Reading an antibody interface on a Clp protease N-terminal domain

A tryptophan on one of the target's helices is the landmark of this site, a broad aromatic side chain with a methionine and several acidic residues nearby. The target is a Clp protease N-terminal domain-containing protein from Gammaproteobacteria, possibly just one domain of it, and the binder is an antibody Fv. All structures and binding effects here are inferred by computation, and none has been observed experimentally.

Target sequence: MLRRLNPYCARAMEGAASLCQTRAHAEILPEHWLLKLLEQGEGDLTVLARRYEWDMDAIWQDLLNFLEKLPRSVRSRPQLSDSTQTLMQDAWLRASLAGEEQIRSIHLLMALVDRQSLVRCDGLWPLLTLGVS

Starting Fv: VH: DVQLQESGPSLVKPSQTLSLTCSVTGDSVSRGGWSWIRKFPGNRLEYMGYVRRKDRTQYNPSLKSRISITRDTSKNQYYLDLNSVTTEDTATYYCANHKGSYWGQGTLVTVSA VL: DIVLTQSPATLSVTPGNSVSLSCRASQSVEFFLHWYQQKSHESPRLLIKYADELVSGIPSRFRGRGRGTRFRLSINSVETEDFGMYFCQQRRFAPRTFGGGTKLEIK

Folding the sequences together gives this model.
């Protein structure tokens, strides 16, 4: 499944794993991945943020605040959370049905819009629900 | 066409509370985020804080025990309250949207006995 | 707090020449950096969002670039209306902080 990510999404996932290692978080959550996608400042998510005039630094601050509150007691190699795995599977289904061979950040966003329970950071949803239709 | 306008006293005595109002037209204070920024003599800008939907606030830690930013959606206004002012709080106060794309004209507040 | 160091403090220029203003962050702010202009007796005006995005209505002679800790604002062929203060602002970490400013003045 990770091999299906385009370079942009794959680089963000590597950053998310590194962040989890540094912060001693046990699982790579969708919120870690989203933070790294926004941090990169390129790709479909950035284009959509500009087009719909999302308040990107409000989203950024909410993600940072959420991640800061996570438990920090685990020092093991981080694993993908169930939510992150489901997000990847849903995004792959969307890419596949659109005839694409790689998961792009638009596929991740649409999968989140369709299954909002995959994220726990409650500051995201008003902004994401105003996104692409 | 979004416009912001500060109003409030231009002179405040030490130890009192500085209270300012920002009136917003062309947008609703119920959406987005709304900030206060001040400029000290000598051109130093300080971000004071903001309020946004669900009345979430974030304040500059240098002001945390003294500052309150609130809003009134029925009047389409938001407010700054800064308690226990000293002469070091003398500055031009600006309201601005969180994105920084719209600013009020600024109001000079002098703290003097 | 993230410290933004702007240089030079004052920059004298003849209209028609080009200038470049510097902003350096004490730690990486990625691209979360805005540029503002403030003329005498006016409010700050947002010029550049997120390091390099020109705001609608701002003349194309303004250009931002940079990422991480080093940023520049360029003004090609300075016009008389461009004189004033220029501030960078980081938005990656709370509290948001401003640089000390660069005064652009007529030579």

Binder residues carry HC for heavy chain or LC for light chain, and unprefixed residues belong to the target. Numbering runs sequentially along each chain. Each step makes one swap in the template, meaning the best design so far, and only improvements are carried forward.

Step 1 is LC Y50R in CDR-L2, where the tyrosine lies against target Met56 and hydrogen bonds to Asp57. The swap is expected to reduce affinity. The arginine cannot be placed with confidence. Although a positive charge near an aspartate sounds attractive, a flexible chain is probably a poor replacement for a ring that supplies both packing and a hydrogen bond.

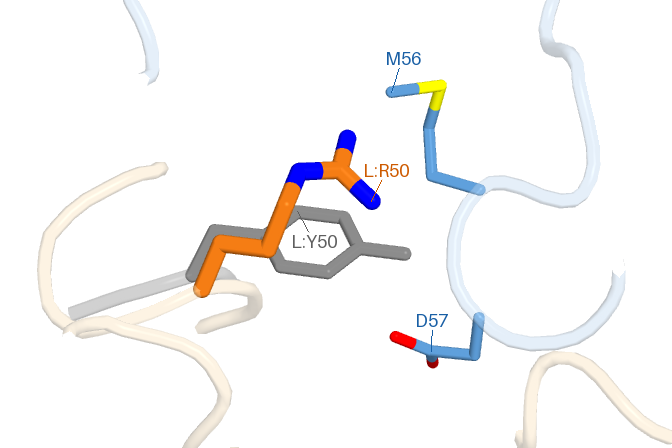
LC Y50R is shown with the old side chain in gray, the new one in orange, and target Met56 and Asp57 in blue. These views use one predicted model apiece and draw its polar contacts as dashes; a bond that most other predictions lack is treated as absent in the text.

Step 2, HC R53Y, changes a CDR-H2 arginine with no consistent target contact. Computed binding stays about level. The tyrosine hydrogen bonds to the backbone of Gly123, and HC His98 comes against Asp55, but these additions apparently count for little.

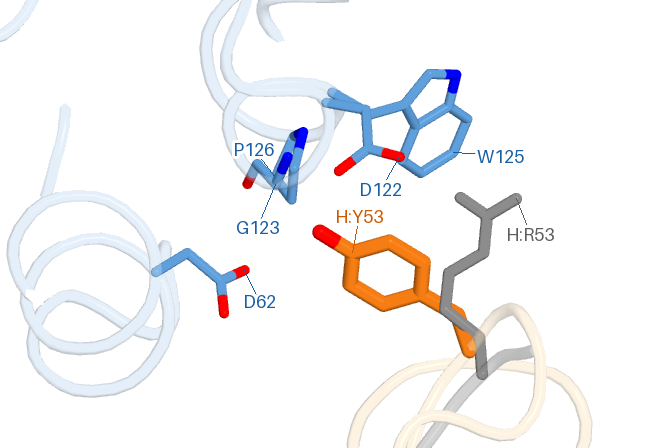
HC R53Y appears with target Asp62, Asp122, Gly123, Trp125 and Pro126.

Step 3 is LC R92A in CDR-L3. The arginine forms a salt bridge with Glu39, rests on Trp60, and hydrogen bonds through its backbone to Trp60 and Gln61. Computed binding goes up sharply, and this becomes the template. Alanine keeps the packing and backbone bond to Trp60, while LC Glu30 now reaches Trp60 and LC Phe32 reaches Met56 and Asp57. Removing a long side chain probably lets CDR-L1 settle closer, outweighing the lost salt bridges to Glu39 and between HC Arg56 and Asp62.

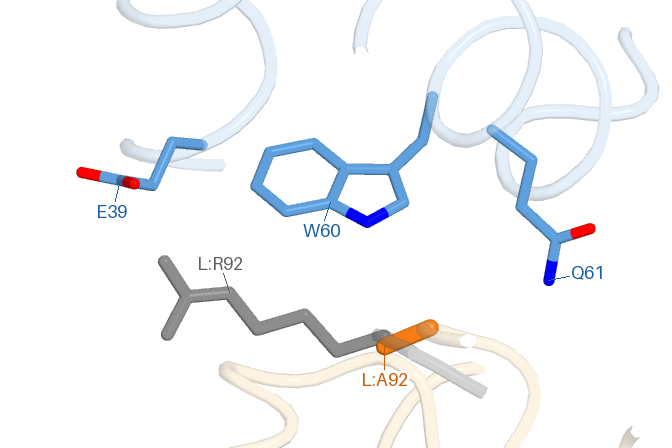
LC R92A is drawn beside target Glu39, Trp60 and Gln61.

Step 4 is HC R53G. In the current template, this arginine pairs with Asp122 and leans on Trp125. Its removal is predicted to be harmless, though no gain. Glycine makes no lasting contact, but HC Arg56 recovers its salt bridge to Asp62, which may compensate.

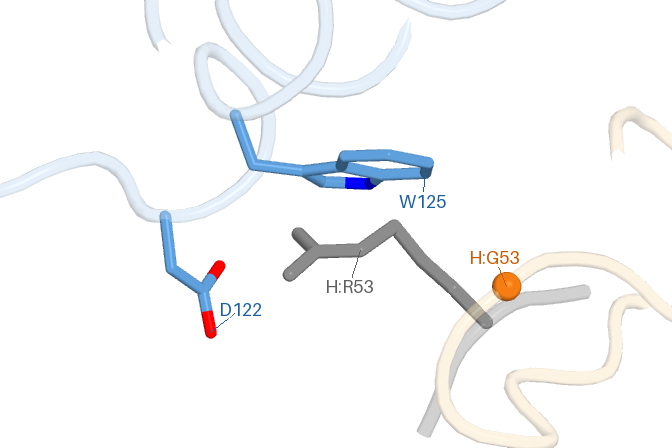
HC R53G is shown near target Asp122 and Trp125.

Step 5, LC R91V, replaces a CDR-L3 arginine that lies against Asp57, forms a salt bridge with it, and bonds through its backbone to Gln61. Expected affinity hardly moves. Valine preserves the packing and backbone bond, and a new hydrogen bond from HC His98 to Asp57 may cover for the missing charge.

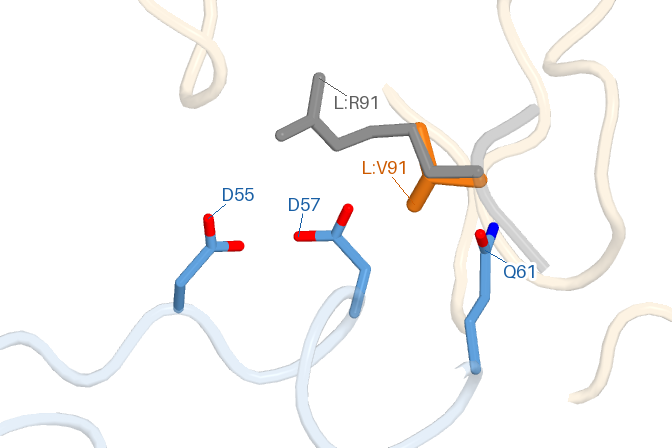
LC R91V appears with target Asp55, Asp57 and Gln61.

In step 6, LC F93T replaces a CDR-L3 ring that rests on Leu64. Computed binding is essentially unchanged. Threonine finds no regular partner, suggesting that this hydrophobic contact contributes little.

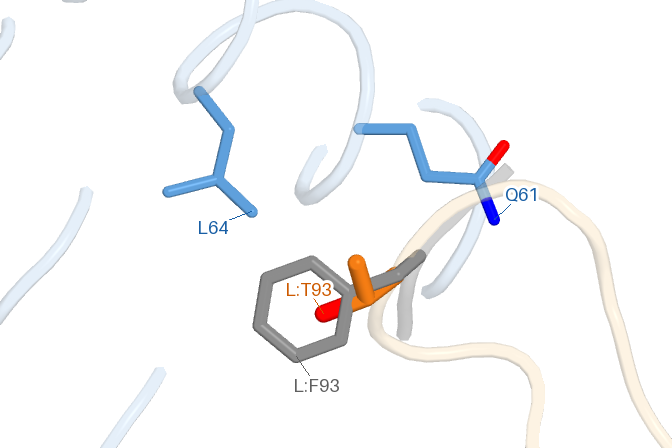
LC F93T is drawn next to target Gln61 and Leu64.

Step 7 is HC H98R in CDR-H3, where histidine hydrogen bonds to Asp55. The swap is expected to enhance affinity and joins the template. Arginine forms salt bridges with Asp55 and Asp57 and touches Ala58. Its length and broad, positively charged tip likely suit the neighboring carboxylates better than a short, mostly neutral histidine does.

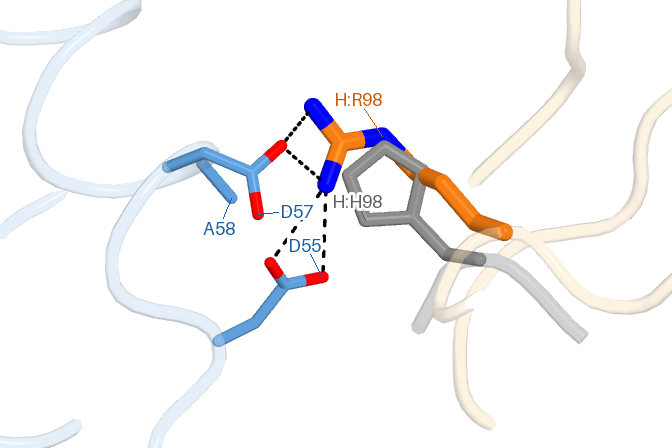
HC H98R is shown with target Asp55, Asp57 and Ala58.

Step 8 is LC R91Y, at the arginine that still packs and pairs with Asp57. Computed binding goes down. Tyrosine keeps only the packing. Elsewhere, LC Tyr50 loses its hydrogen bond to Asp57, LC Phe32 leaves Leu38, and LC Glu53 stops packing against target Arg50, although LC Arg67 gains a bond to the Gln40 backbone and LC Phe93 meets Trp60. Since valine is tolerated in the earlier template, a bulky ring disturbing its neighbors seems a likelier cause than charge loss alone.

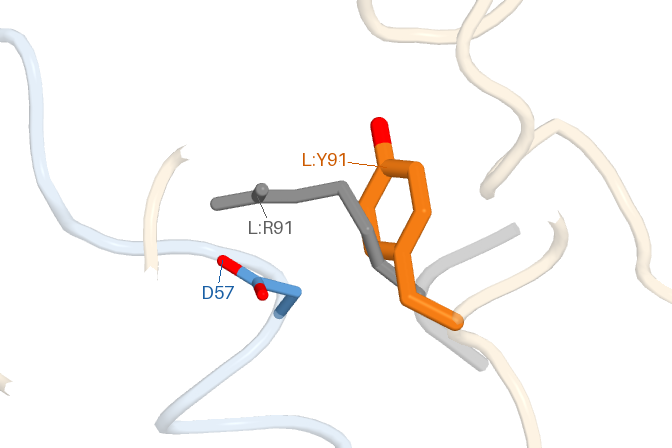
LC R91Y appears beside target Asp57.

Step 9, LC E30D, shortens a CDR-L1 glutamate that lies against Glu39 and Trp60, with its negative charge close to that of Glu39. This is predicted to be very harmful. Aspartate loses the packing while remaining near the like charge, and LC Phe32 loses touch with Leu38. The shorter residue seems to keep the repulsion without the contact that offsets it.

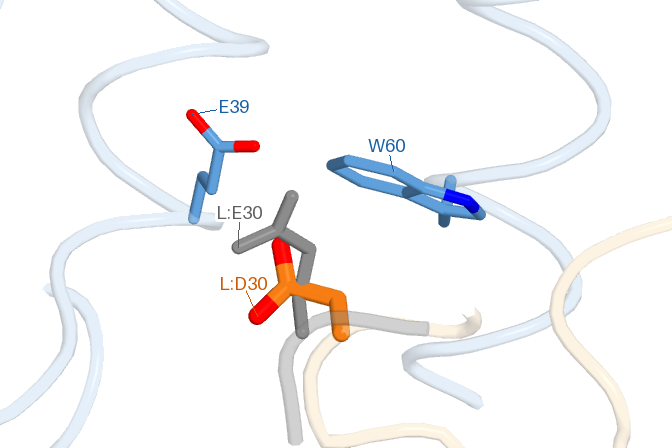
LC E30D is drawn with target Glu39 and Trp60.

Step 10 is LC E30L, replacing the same glutamate beside Glu39 and Trp60. The swap is predicted to be helpful, and the template takes it. Leucine packs against both residues without bringing a charge. Taken with the aspartate result, this suggests the position needs enough reach to pack and does better uncharged. The contact between LC Phe32 and Leu38 disappears here too, so it is unlikely to explain step 9.

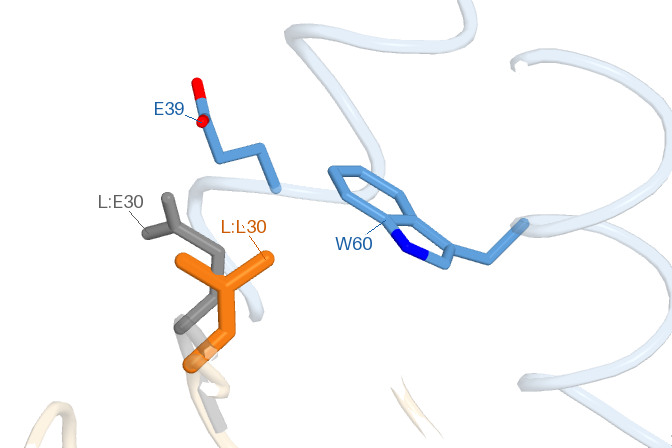
LC E30L is drawn with target Glu39 and Trp60.

Step 11, LC F32N, changes the CDR-L1 ring that spans Met56, Asp57 and Trp60. Computed binding goes down steeply. Asparagine only grazes Asp57, and neighboring LC Phe31 comes away from Met56. A small polar amide presumably cannot cover this largely nonpolar patch or support the adjacent ring.

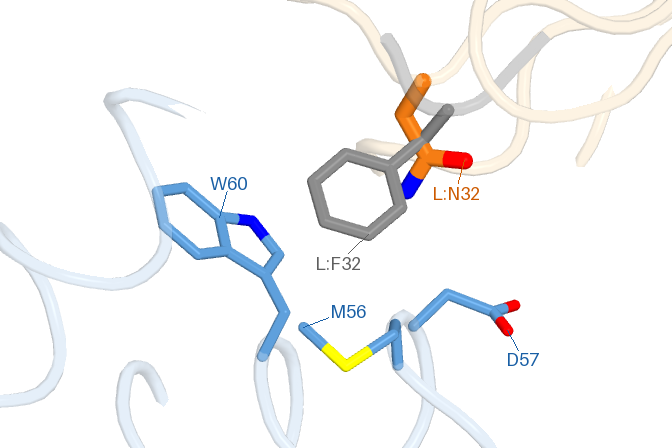
LC F32N is shown among target Met56, Asp57 and Trp60.

Step 12 is HC R98I, at the arginine that bridges Asp55 and Asp57 and touches Ala58. It is expected to reduce affinity. Isoleucine makes only glancing contact with Asp55, probably because a short, branched hydrocarbon offers these carboxylates neither reach nor charge.

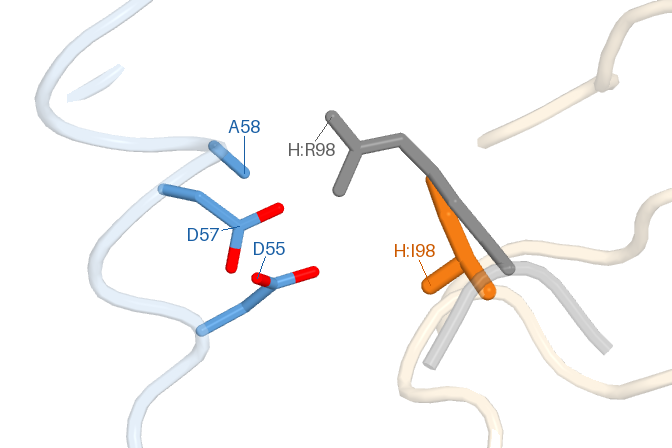
HC R98I appears with target Asp55, Asp57 and Ala58.

In step 13, HC Q58F replaces a CDR-H2 glutamine that just brushes Gln61. The predicted effect is neutral. The ring does not settle on the target. LC Tyr50 gains a hydrogen bond to the Asp57 backbone while LC Ala92 loses a backbone bond to Gln61, perhaps an even trade.

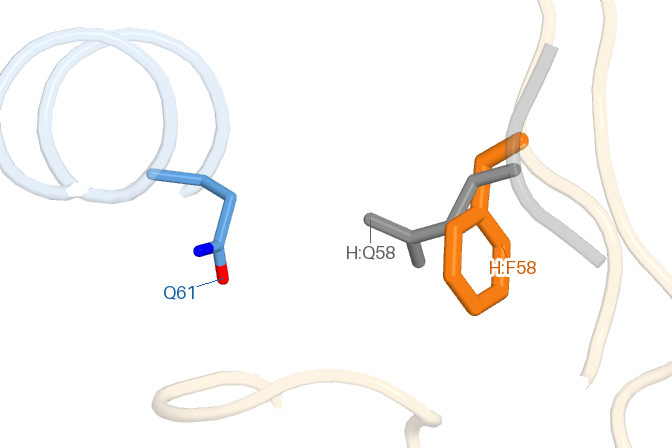
HC Q58F is shown near target Gln61.

Step 14 is HC R31S, at a CDR-H1 arginine without a stable target partner. Computed binding holds about steady. Serine has no partner either, as fits a position outside the interface.

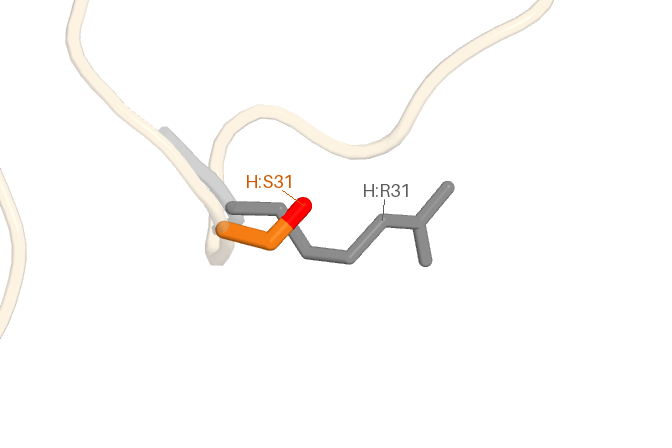
HC R31S is shown with no target residue close enough to draw.

Step 15, HC R98N, again replaces the arginine contacting Asp55, Asp57 and Ala58. The change is predicted to be harmful. Asparagine manages a hydrogen bond to Asp55, and HC Arg56 adds packing against Asp122, but the salt bridges from this position are gone. With histidine, isoleucine and asparagine all behind arginine, length combined with positive charge is the likely advantage.

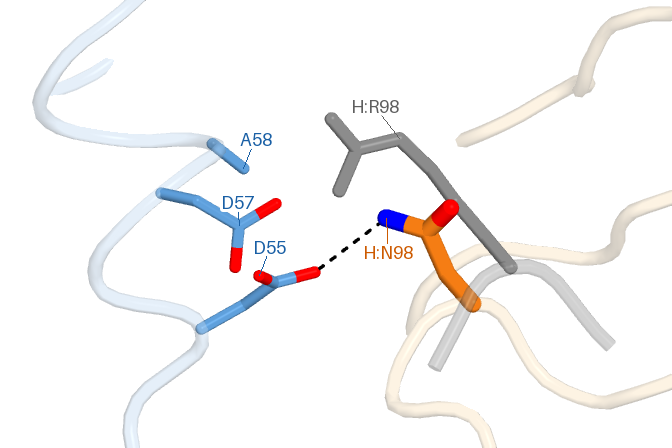
HC R98N is drawn beside target Asp55, Asp57 and Ala58.

Step 16 is LC E53D in CDR-L2, where glutamate lies against target Arg50 and forms a salt bridge with it. Expected affinity remains about the same. Aspartate keeps the packing without the bridge, and HC Arg53 gains a hydrogen bond to the Asp122 backbone. That salt bridge appears dispensable.

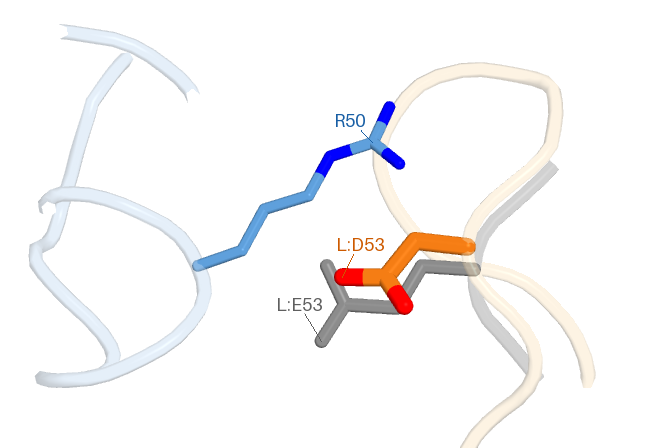
LC E53D appears next to target Arg50.

The best design overall combines LC R92A, HC H98R and LC E30L. Its computed binding is far above that of the starting Fv, and its interface is modelled with confidence.

Final Fv: VH: DVQLQESGPSLVKPSQTLSLTCSVTGDSVSRGGWSWIRKFPGNRLEYMGYVRRKDRTQYNPSLKSRISITRDTSKNQYYLDLNSVTTEDTATYYCANRKGSYWGQGTLVTVSA VL: DIVLTQSPATLSVTPGNSVSLSCRASQSVLFFLHWYQQKSHESPRLLIKYADELVSGIPSRFRGRGRGTRFRLSINSVETEDFGMYFCQQRAFAPRTFGGGTKLEIK

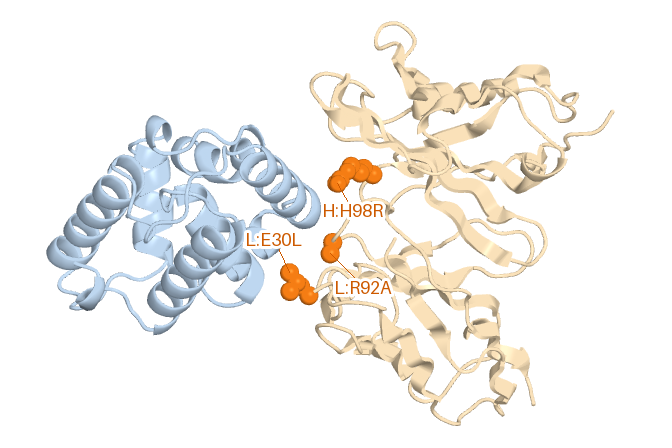
The whole final complex is shown with the target in pale blue, the binder in pale orange, and side chains that differ from the start as orange spheres.

For this target, the predictions favor nonpolar cover over Met56 and Trp60, next to positive charge directed at Asp55 and Asp57. That means an aromatic ring like LC Phe32, an uncharged side chain with the reach of LC Leu30, a small residue like LC Ala92, and a long cation like HC Arg98. LC Tyr50 is also worth keeping for its combination of packing and hydrogen bonding. HC positions 31, 53 and 58 and LC positions 53 and 93 tolerate the swaps tried, so a visible contact is not always an important one.

The predictions argue against an acid at LC 30, especially a short one, a small polar residue at LC 32, a bulky ring at LC 91, and shorter neutral residues at HC 98. Nor do they favor arginine everywhere on this acidic surface: it is preferred where it reaches the aspartate pair from CDR-H3, and disfavored at LC 50 and LC 92, where close fit seems to matter more.